Side-chain changes in a minibinder against a redoxin domain-containing protein

The target, a redoxin domain-containing protein from an Actinomycetes bacterium: MKRVLIVAVFATLALTSCGRDPVGTRVSQTVGVTQFSTFDRVTAPNISGTTLDGAPLALQSMRGSVVVLNSWASWCLPCNDEAAALVAASKKFAGKGVEFVGLDVSDQNSSAQDFVDTYKIPYPSIVDRSGKILNSLPGVPPEALPSTLIIDRDGNIAVRIVGAVKEPKFSELISEVLAE

The starting minibinder, 94 residues long: DKKDLYQFIEYLQYGAAAKDEAMEQFNYILEKLKDEDYIKKFGKKYGISFIQSSIMFFRKNGLELSPEILKVFERVMKYLTKKQRDNALEKLSQ

A model of the two together, with the target as the first chain:
Amino acid sequence: MKRVLIVAVFATLALTSCGRDPVGTRVSQTVGVTQFSTFDRVTAPNISGTTLDGAPLALQSMRGSVVVLNSWASWCLPCNDEAAALVAASKKFAGKGVEFVGLDVSDQNSSAQDFVDTYKIPYPSIVDRSGKILNSLPGVPPEALPSTLIIDRDGNIAVRIVGAVKEPKFSELISEVLAE
Amino acid sequence: DKKDLYQFIEYLQYGAAAKDEAMEQFNYILEKLKDEDYIKKFGKKYGISFIQSSIMFFRKNGLELSPEILKVFERVMKYLTKKQRDNALEKLSQ
């Protein structure tokens, strides 16, 4: 009896404590991957800033593309672990209506540039030195790196990934959003 | 070791739901960092990630980095590269 109630309490706790998910109706939710219904997605916040290269970048200018926003830091070991998978996926979807953008969080630019050079990251990263942009992302714990948002063509959050991306599921999720 | 750090990071990924578990894992790592052999091995490979993740965790939860914690961080910093130390010191000064 108590063991069945403990399982039910976990499910009930998720329902009672998660009544305040700031990002639409969930289709699939775990720590890790959450997919959101196409009818009930939340618009991504306005994300703009200066890239590590010094150029301005605004995600709003990418409307019409699927945007993969990856939050990382050079000092973040799981960010190092996933970097090759992100680079491979960015090349796989290059020219197919998918844009990859990094968000370099709580990091010095020189250390971040070393990370970019090490992994040969081919997409730009916005500098988020204070972590303020990360803190604005709905449903992402502000202390959690890495995280990845898959943002649909209308600028709405379709998928939230907390923790490192995992293949083949990561590319499947991009393809699903792209096919919408 | 790597497992200890990744367990801490995993708790951070659960956010508020695992705040107590994250704190317990932080304290577990902090206690192991009293051992000079552990601090030397952990500090070089994992020290910067532990320090920076800890600062983010404490600040987002309104927690103070005690003088005792800062002393451990200073000892760990001896095993970091200059770039890593500068990165951590800048964050601590904020």

The site is built largely from target loops and neighbouring stretches of helix. Binder helix 1 lies against target L77, P78 and D81 and reaches E143, V162 and V31. Helix 3 surrounds target W75 and also meets L77, P142 and E143. Helix 5 makes polar contacts with target S106, D107, Q108, D114 and R129. All structures and binding outcomes here are computed, and none has been measured.

1. Q13V with K60N is expected to be a much weaker binder than the start. Binder position 13 still touches target V162, and position 60 still touches target P142, but binder D86 loses its backbone hydrogen bond to target Q108. Both side chains become shorter and may fit less snugly, though their effects cannot be separated. The start remains the running best.

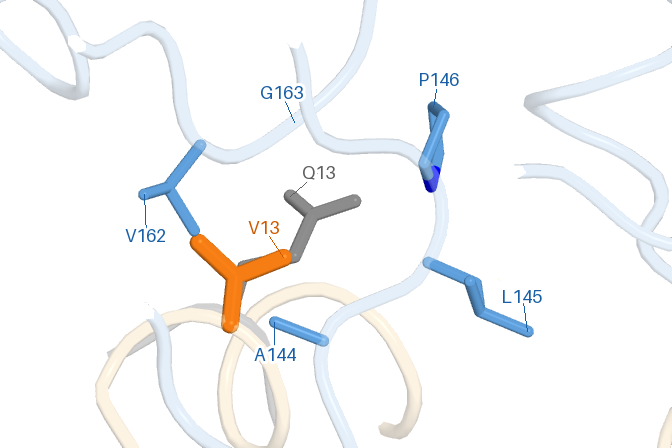
Q13V near target L145 and V162, with the old side chain gray, the new one orange and target residues blue. Dashes in these pictures mark polar contacts in a single prediction; the discussion ignores those that don't recur across predictions.

2. Q13I alone makes binding less likely, by the model, and is dropped. Isoleucine keeps the contact with target V162, but the binder shifts. Binder K2 gains a salt bridge to target D81, while binder Y14 and K60 leave target V31 and P142. A side chain that branches next to the backbone may sit less comfortably here than flexible, polar glutamine.

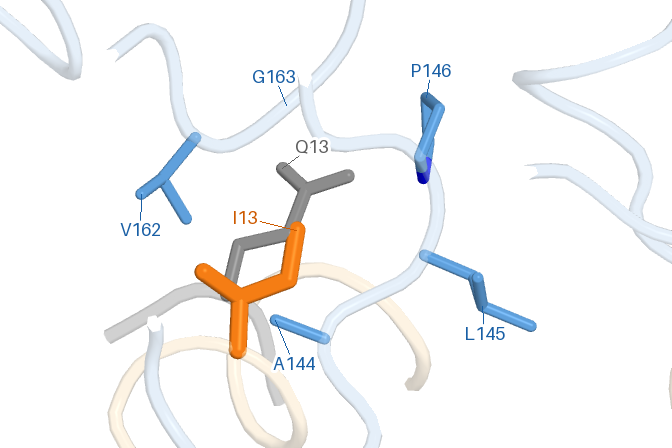
Q13I beside target A144, L145 and V162.

3. With D86F and E90N, the candidate is far less likely to bind, by the model, and neither change is kept. In the running best, the binder's D86 backbone and E90 hydrogen-bond to target Q108, and E90 forms a salt bridge with target R129. The candidate cannot be placed reliably, so its contacts are unknown. Losing the charge opposite R129 is one plausible cost.

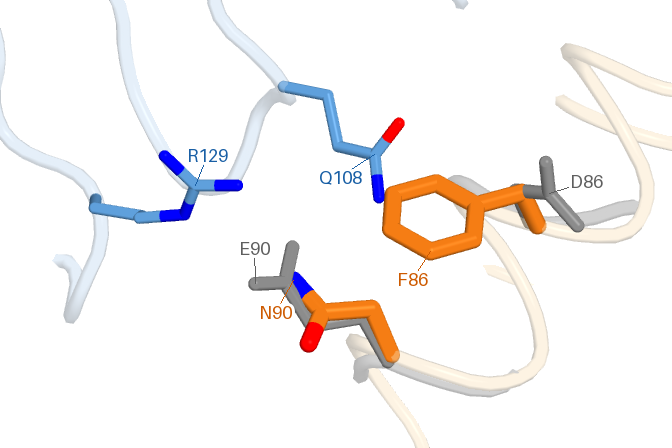
D86F and E90N laid onto the earlier design's pose, near target Q108 and R129.

4. L12M is expected to give a much weaker binder, so leucine stays. Binder L12 rests against target E143, whereas the methionine version finds no dependable position on the target. Leucine's compact, branched shape may matter, but that contact alone does not explain so large an effect.

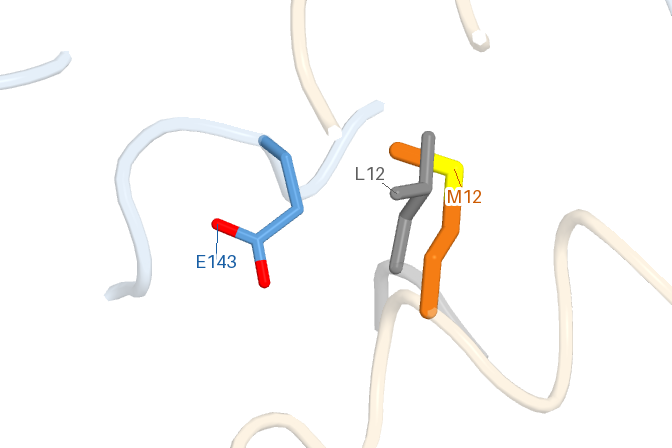
L12M next to target E143.

5. Pairing Q13L with S49I leaves the design far less likely to bind, by the model, and the pair is dropped. Beforehand, binder Q13 touches target V162 and binder S49 hydrogen-bonds to the backbone of target W75. The new arrangement is uncertain. Isoleucine adds bulk and lacks serine's hydroxyl, which could spoil that close approach, although Q13L may share the blame.

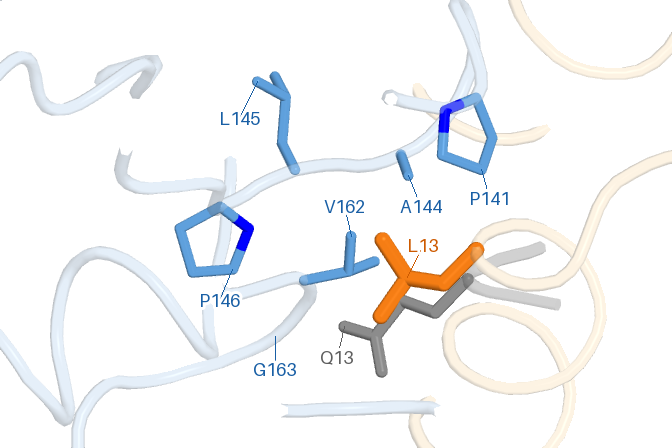
Q13L laid onto the earlier design's pose, among target P141, L145 and V162.

6. The candidate carrying Y46G and N87H is expected to bind much more weakly, and the start stays in place. Binder Y46 had covered target L77, and binder N87 had hydrogen-bonded to target D107 and the Q108 backbone. No trustworthy complex emerges afterwards. Glycine removes a ring and tends to loosen helices, while histidine alters hydrogen-bond geometry, so either could be responsible.

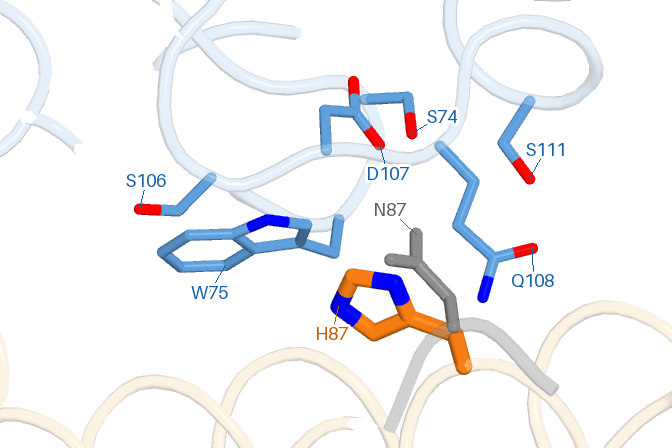
N87H by target S106, D107 and Q108.

7. Q52M is expected to make a much stronger binder, and it becomes the running best. Binder position 52 lies against target W75 both before and after. Methionine has a similar reach to glutamine but replaces the polar amide with a largely nonpolar thioether, which probably suits the indole ring better. The gain comes even though binder Y6 loses its hydrogen bond to the target L77 backbone.

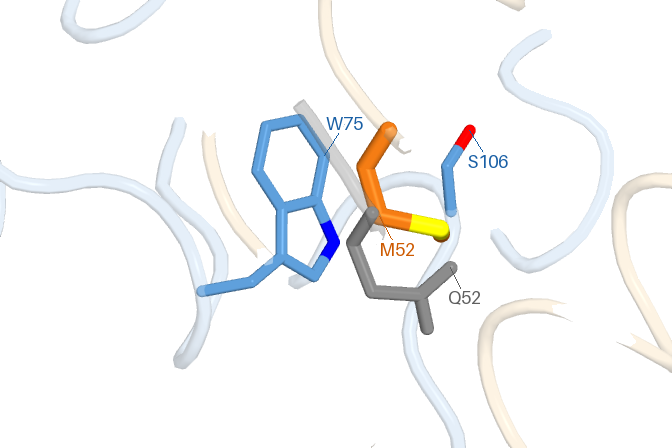
Q52M with target W75 and S106.

8. Adding I9Y leaves the design about as likely to bind, by the model, so I9 is retained. The tyrosine keeps the contact with target P78 and also reaches C76. Elsewhere, binder K83 picks up target S110 while binder S49 leaves target L77. There seems to be room for a ring here, without a net benefit.

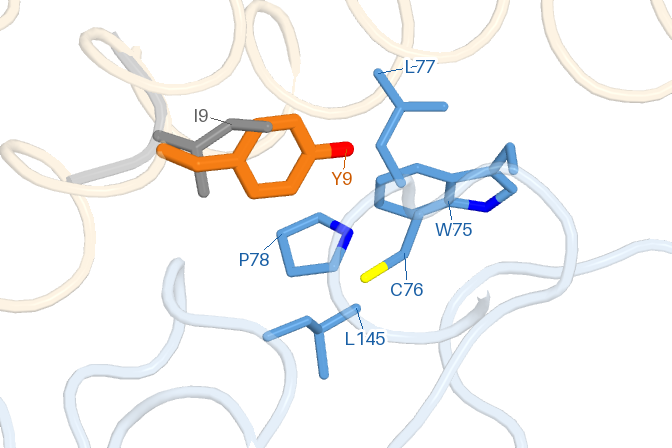
I9Y alongside target C76, L77 and P78.

9. L12F and Y14H together make binding far less likely, by the model, and both are discarded. Phenylalanine still meets target E143, but histidine does not sustain the contacts that binder Y14 makes with target V27 and V31. Binder S49 also parts from target L77. Given the L12M result, the new shape at position 12 is a suspect, though this pair cannot establish that.

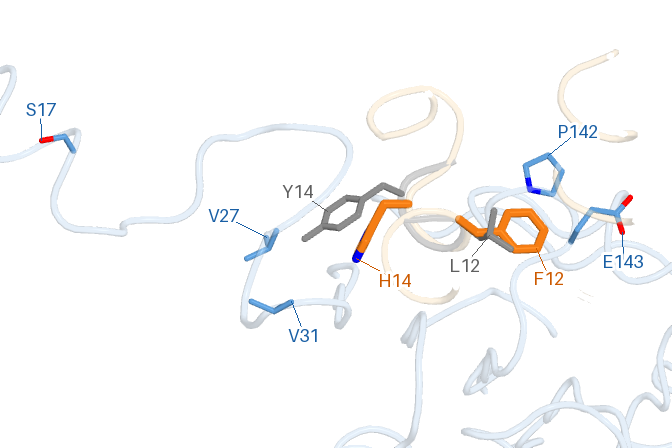
L12F and Y14H with target V27, V31, P142 and E143.

10. For S53M, expected binding strength is essentially unchanged, and the serine stays. Binder S53 only grazes target W75, whereas methionine settles against both W75 and C76. Among other adjustments, binder N87 trades its hydrogen bond to target D107 for one to the S106 backbone, and binder D86 loses its bond to target Q108. The gains and losses may simply cancel.

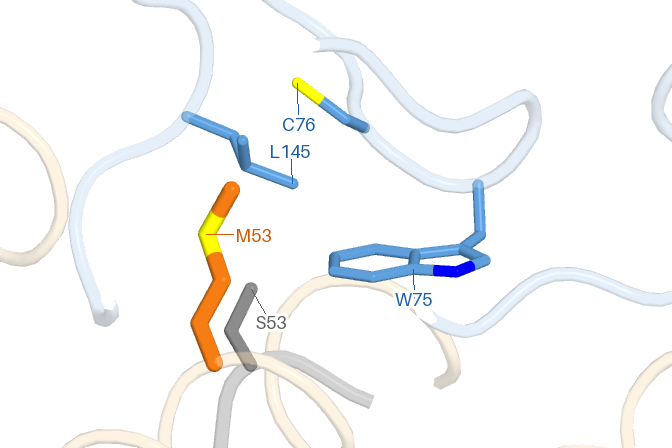
S53M near target W75, C76 and L145.

11. K60Y with E90D is expected to be a stronger binder, and both changes join Q52M in the running best. Tyrosine touches target P142 and E143, as lysine did. Aspartate keeps the salt bridge to target R129 and still touches Q108, although the hydrogen bonds to Q108 from binder positions 86 and 90 disappear. Aromatic rings often sit well against proline, which could explain the gain, but neither change is tested alone.

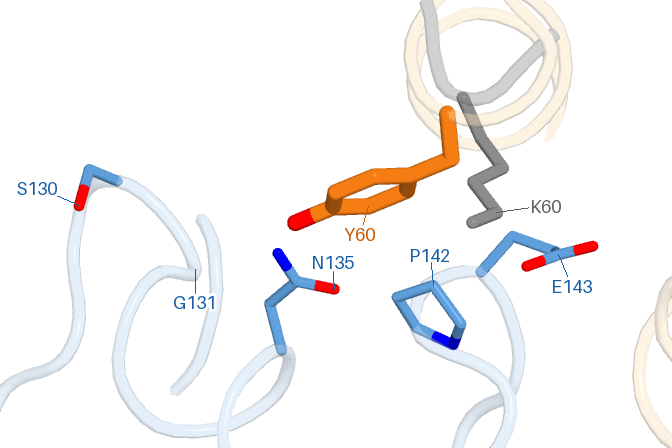
K60Y beside target N135, P142 and E143.

12. Combining Y6R and K83T gives a candidate far less likely to bind, by the model, and it is set aside. Binder Y6 lies across target L77, P78 and D81 and hydrogen-bonds to D81, whereas arginine offers only a salt bridge to D81. Binder position 83 exchanges its salt bridge with target D114 for a contact with S111. Binder L5, I9 and L12 also lose their former partners, which suggests that helix 1 sits differently and that its new contacts do not compensate.

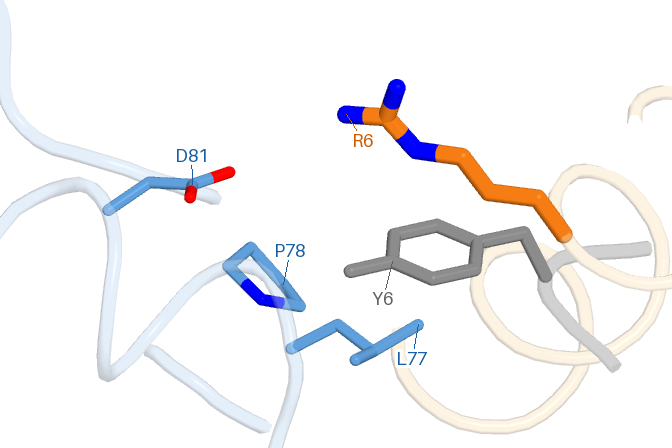
Y6R facing target L77, P78 and D81.

13. With Y60L and D90S, a weaker binder is expected, so Y60 and D90 remain. Leucine touches target P142 but no longer E143. Serine hydrogen-bonds to target Q108 but cannot form the salt bridge to R129. Either loss could matter, and a new salt bridge from binder K2 to target D81 apparently does not make up the difference.

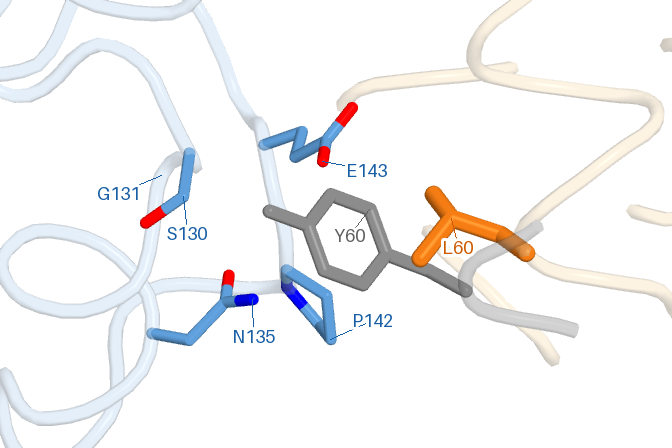
Y60L near target N135, P142 and E143.

14. F57N makes the design far less likely to bind, by the model, and is not kept. Binder F57 only brushes target E143, yet the asparagine version has no reliable placement. Target contacts do not account for this. The phenylalanine may instead support the binder's own helical packing.

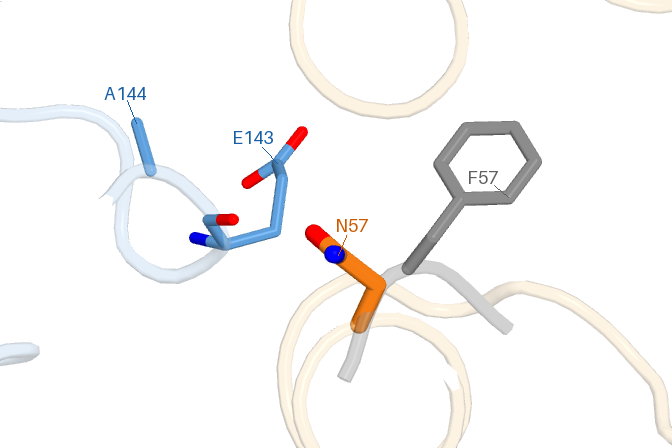
F57N laid onto the earlier design's pose, by target E143 and A144.

15. L5I and Y14Q together are expected to give a stronger binder, and both enter the running best. Isoleucine keeps the contact with target L77, which binder I9 now touches too. Binder position 14 stays marginal, skimming target V31 before and P141 after. A closer fit around L77 is a reasonable explanation, though the credit cannot be assigned to either change.

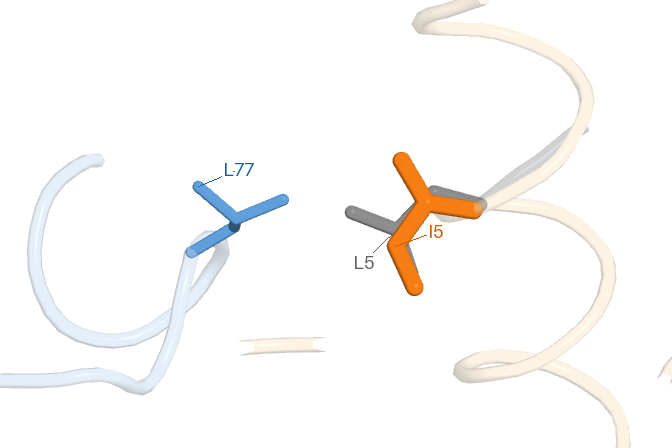
L5I against target L77.

The best design overall carries L5I, Y14Q, Q52M, K60Y and E90D. It is expected to be a much stronger binder than the start, and its interface is predicted with confidence.

Its sequence: DKKDIYQFIEYLQQGAAAKDEAMEQFNYILEKLKDEDYIKKFGKKYGISFIMSSIMFFRYNGLELSPEILKVFERVMKYLTKKQRDNALDKLSQ

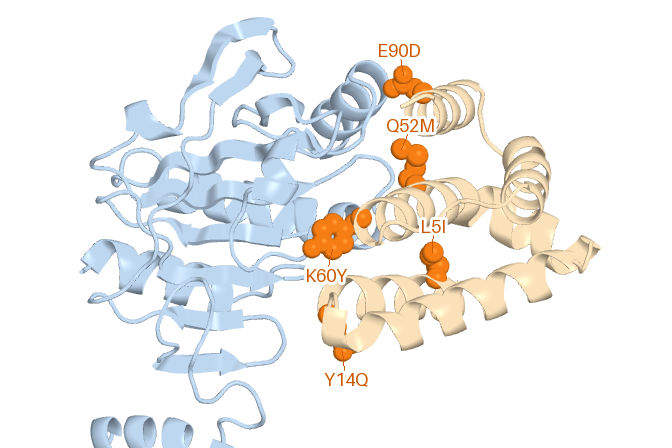
The final complex, with the target pale blue, the binder pale orange and the side chains that differ from the start as orange spheres.

The predictions favor nonpolar cover for target W75, L77 and P78. Binder I48, M52 and M56 surround the tryptophan, and methionine at 52 is the only gain traced to a single change. Binder I5, Y6, I9 and Y46 gather around target L77, with I9 also reaching P78. Extra bulk at binder position 9 or 53 adds contact without improving predicted binding. At target P142 and E143, the favored design presents an aromatic ring at position 60, with leucine at 12 also against E143.

Around these patches, the predictions favor polar side chains with matching partners. Binder Y6 hydrogen-bonds to target D81, binder S49 to the target W75 backbone, and binder Q13, in the final model, to the target L145 backbone. On helix 5, N87 and K91 bond to the target's S106–Q108 loop, while a positive charge at 83 and a negative one at 90 pair with target D114 and R129.

The predictions argue against aliphatic replacements for binder Q13, methionine at 12 and asparagine in place of F57. Candidates that remove the ring at binder position 6, 46 or 60, or the charge at 83 or 90, also fare worse, although each of those warnings rests on paired changes.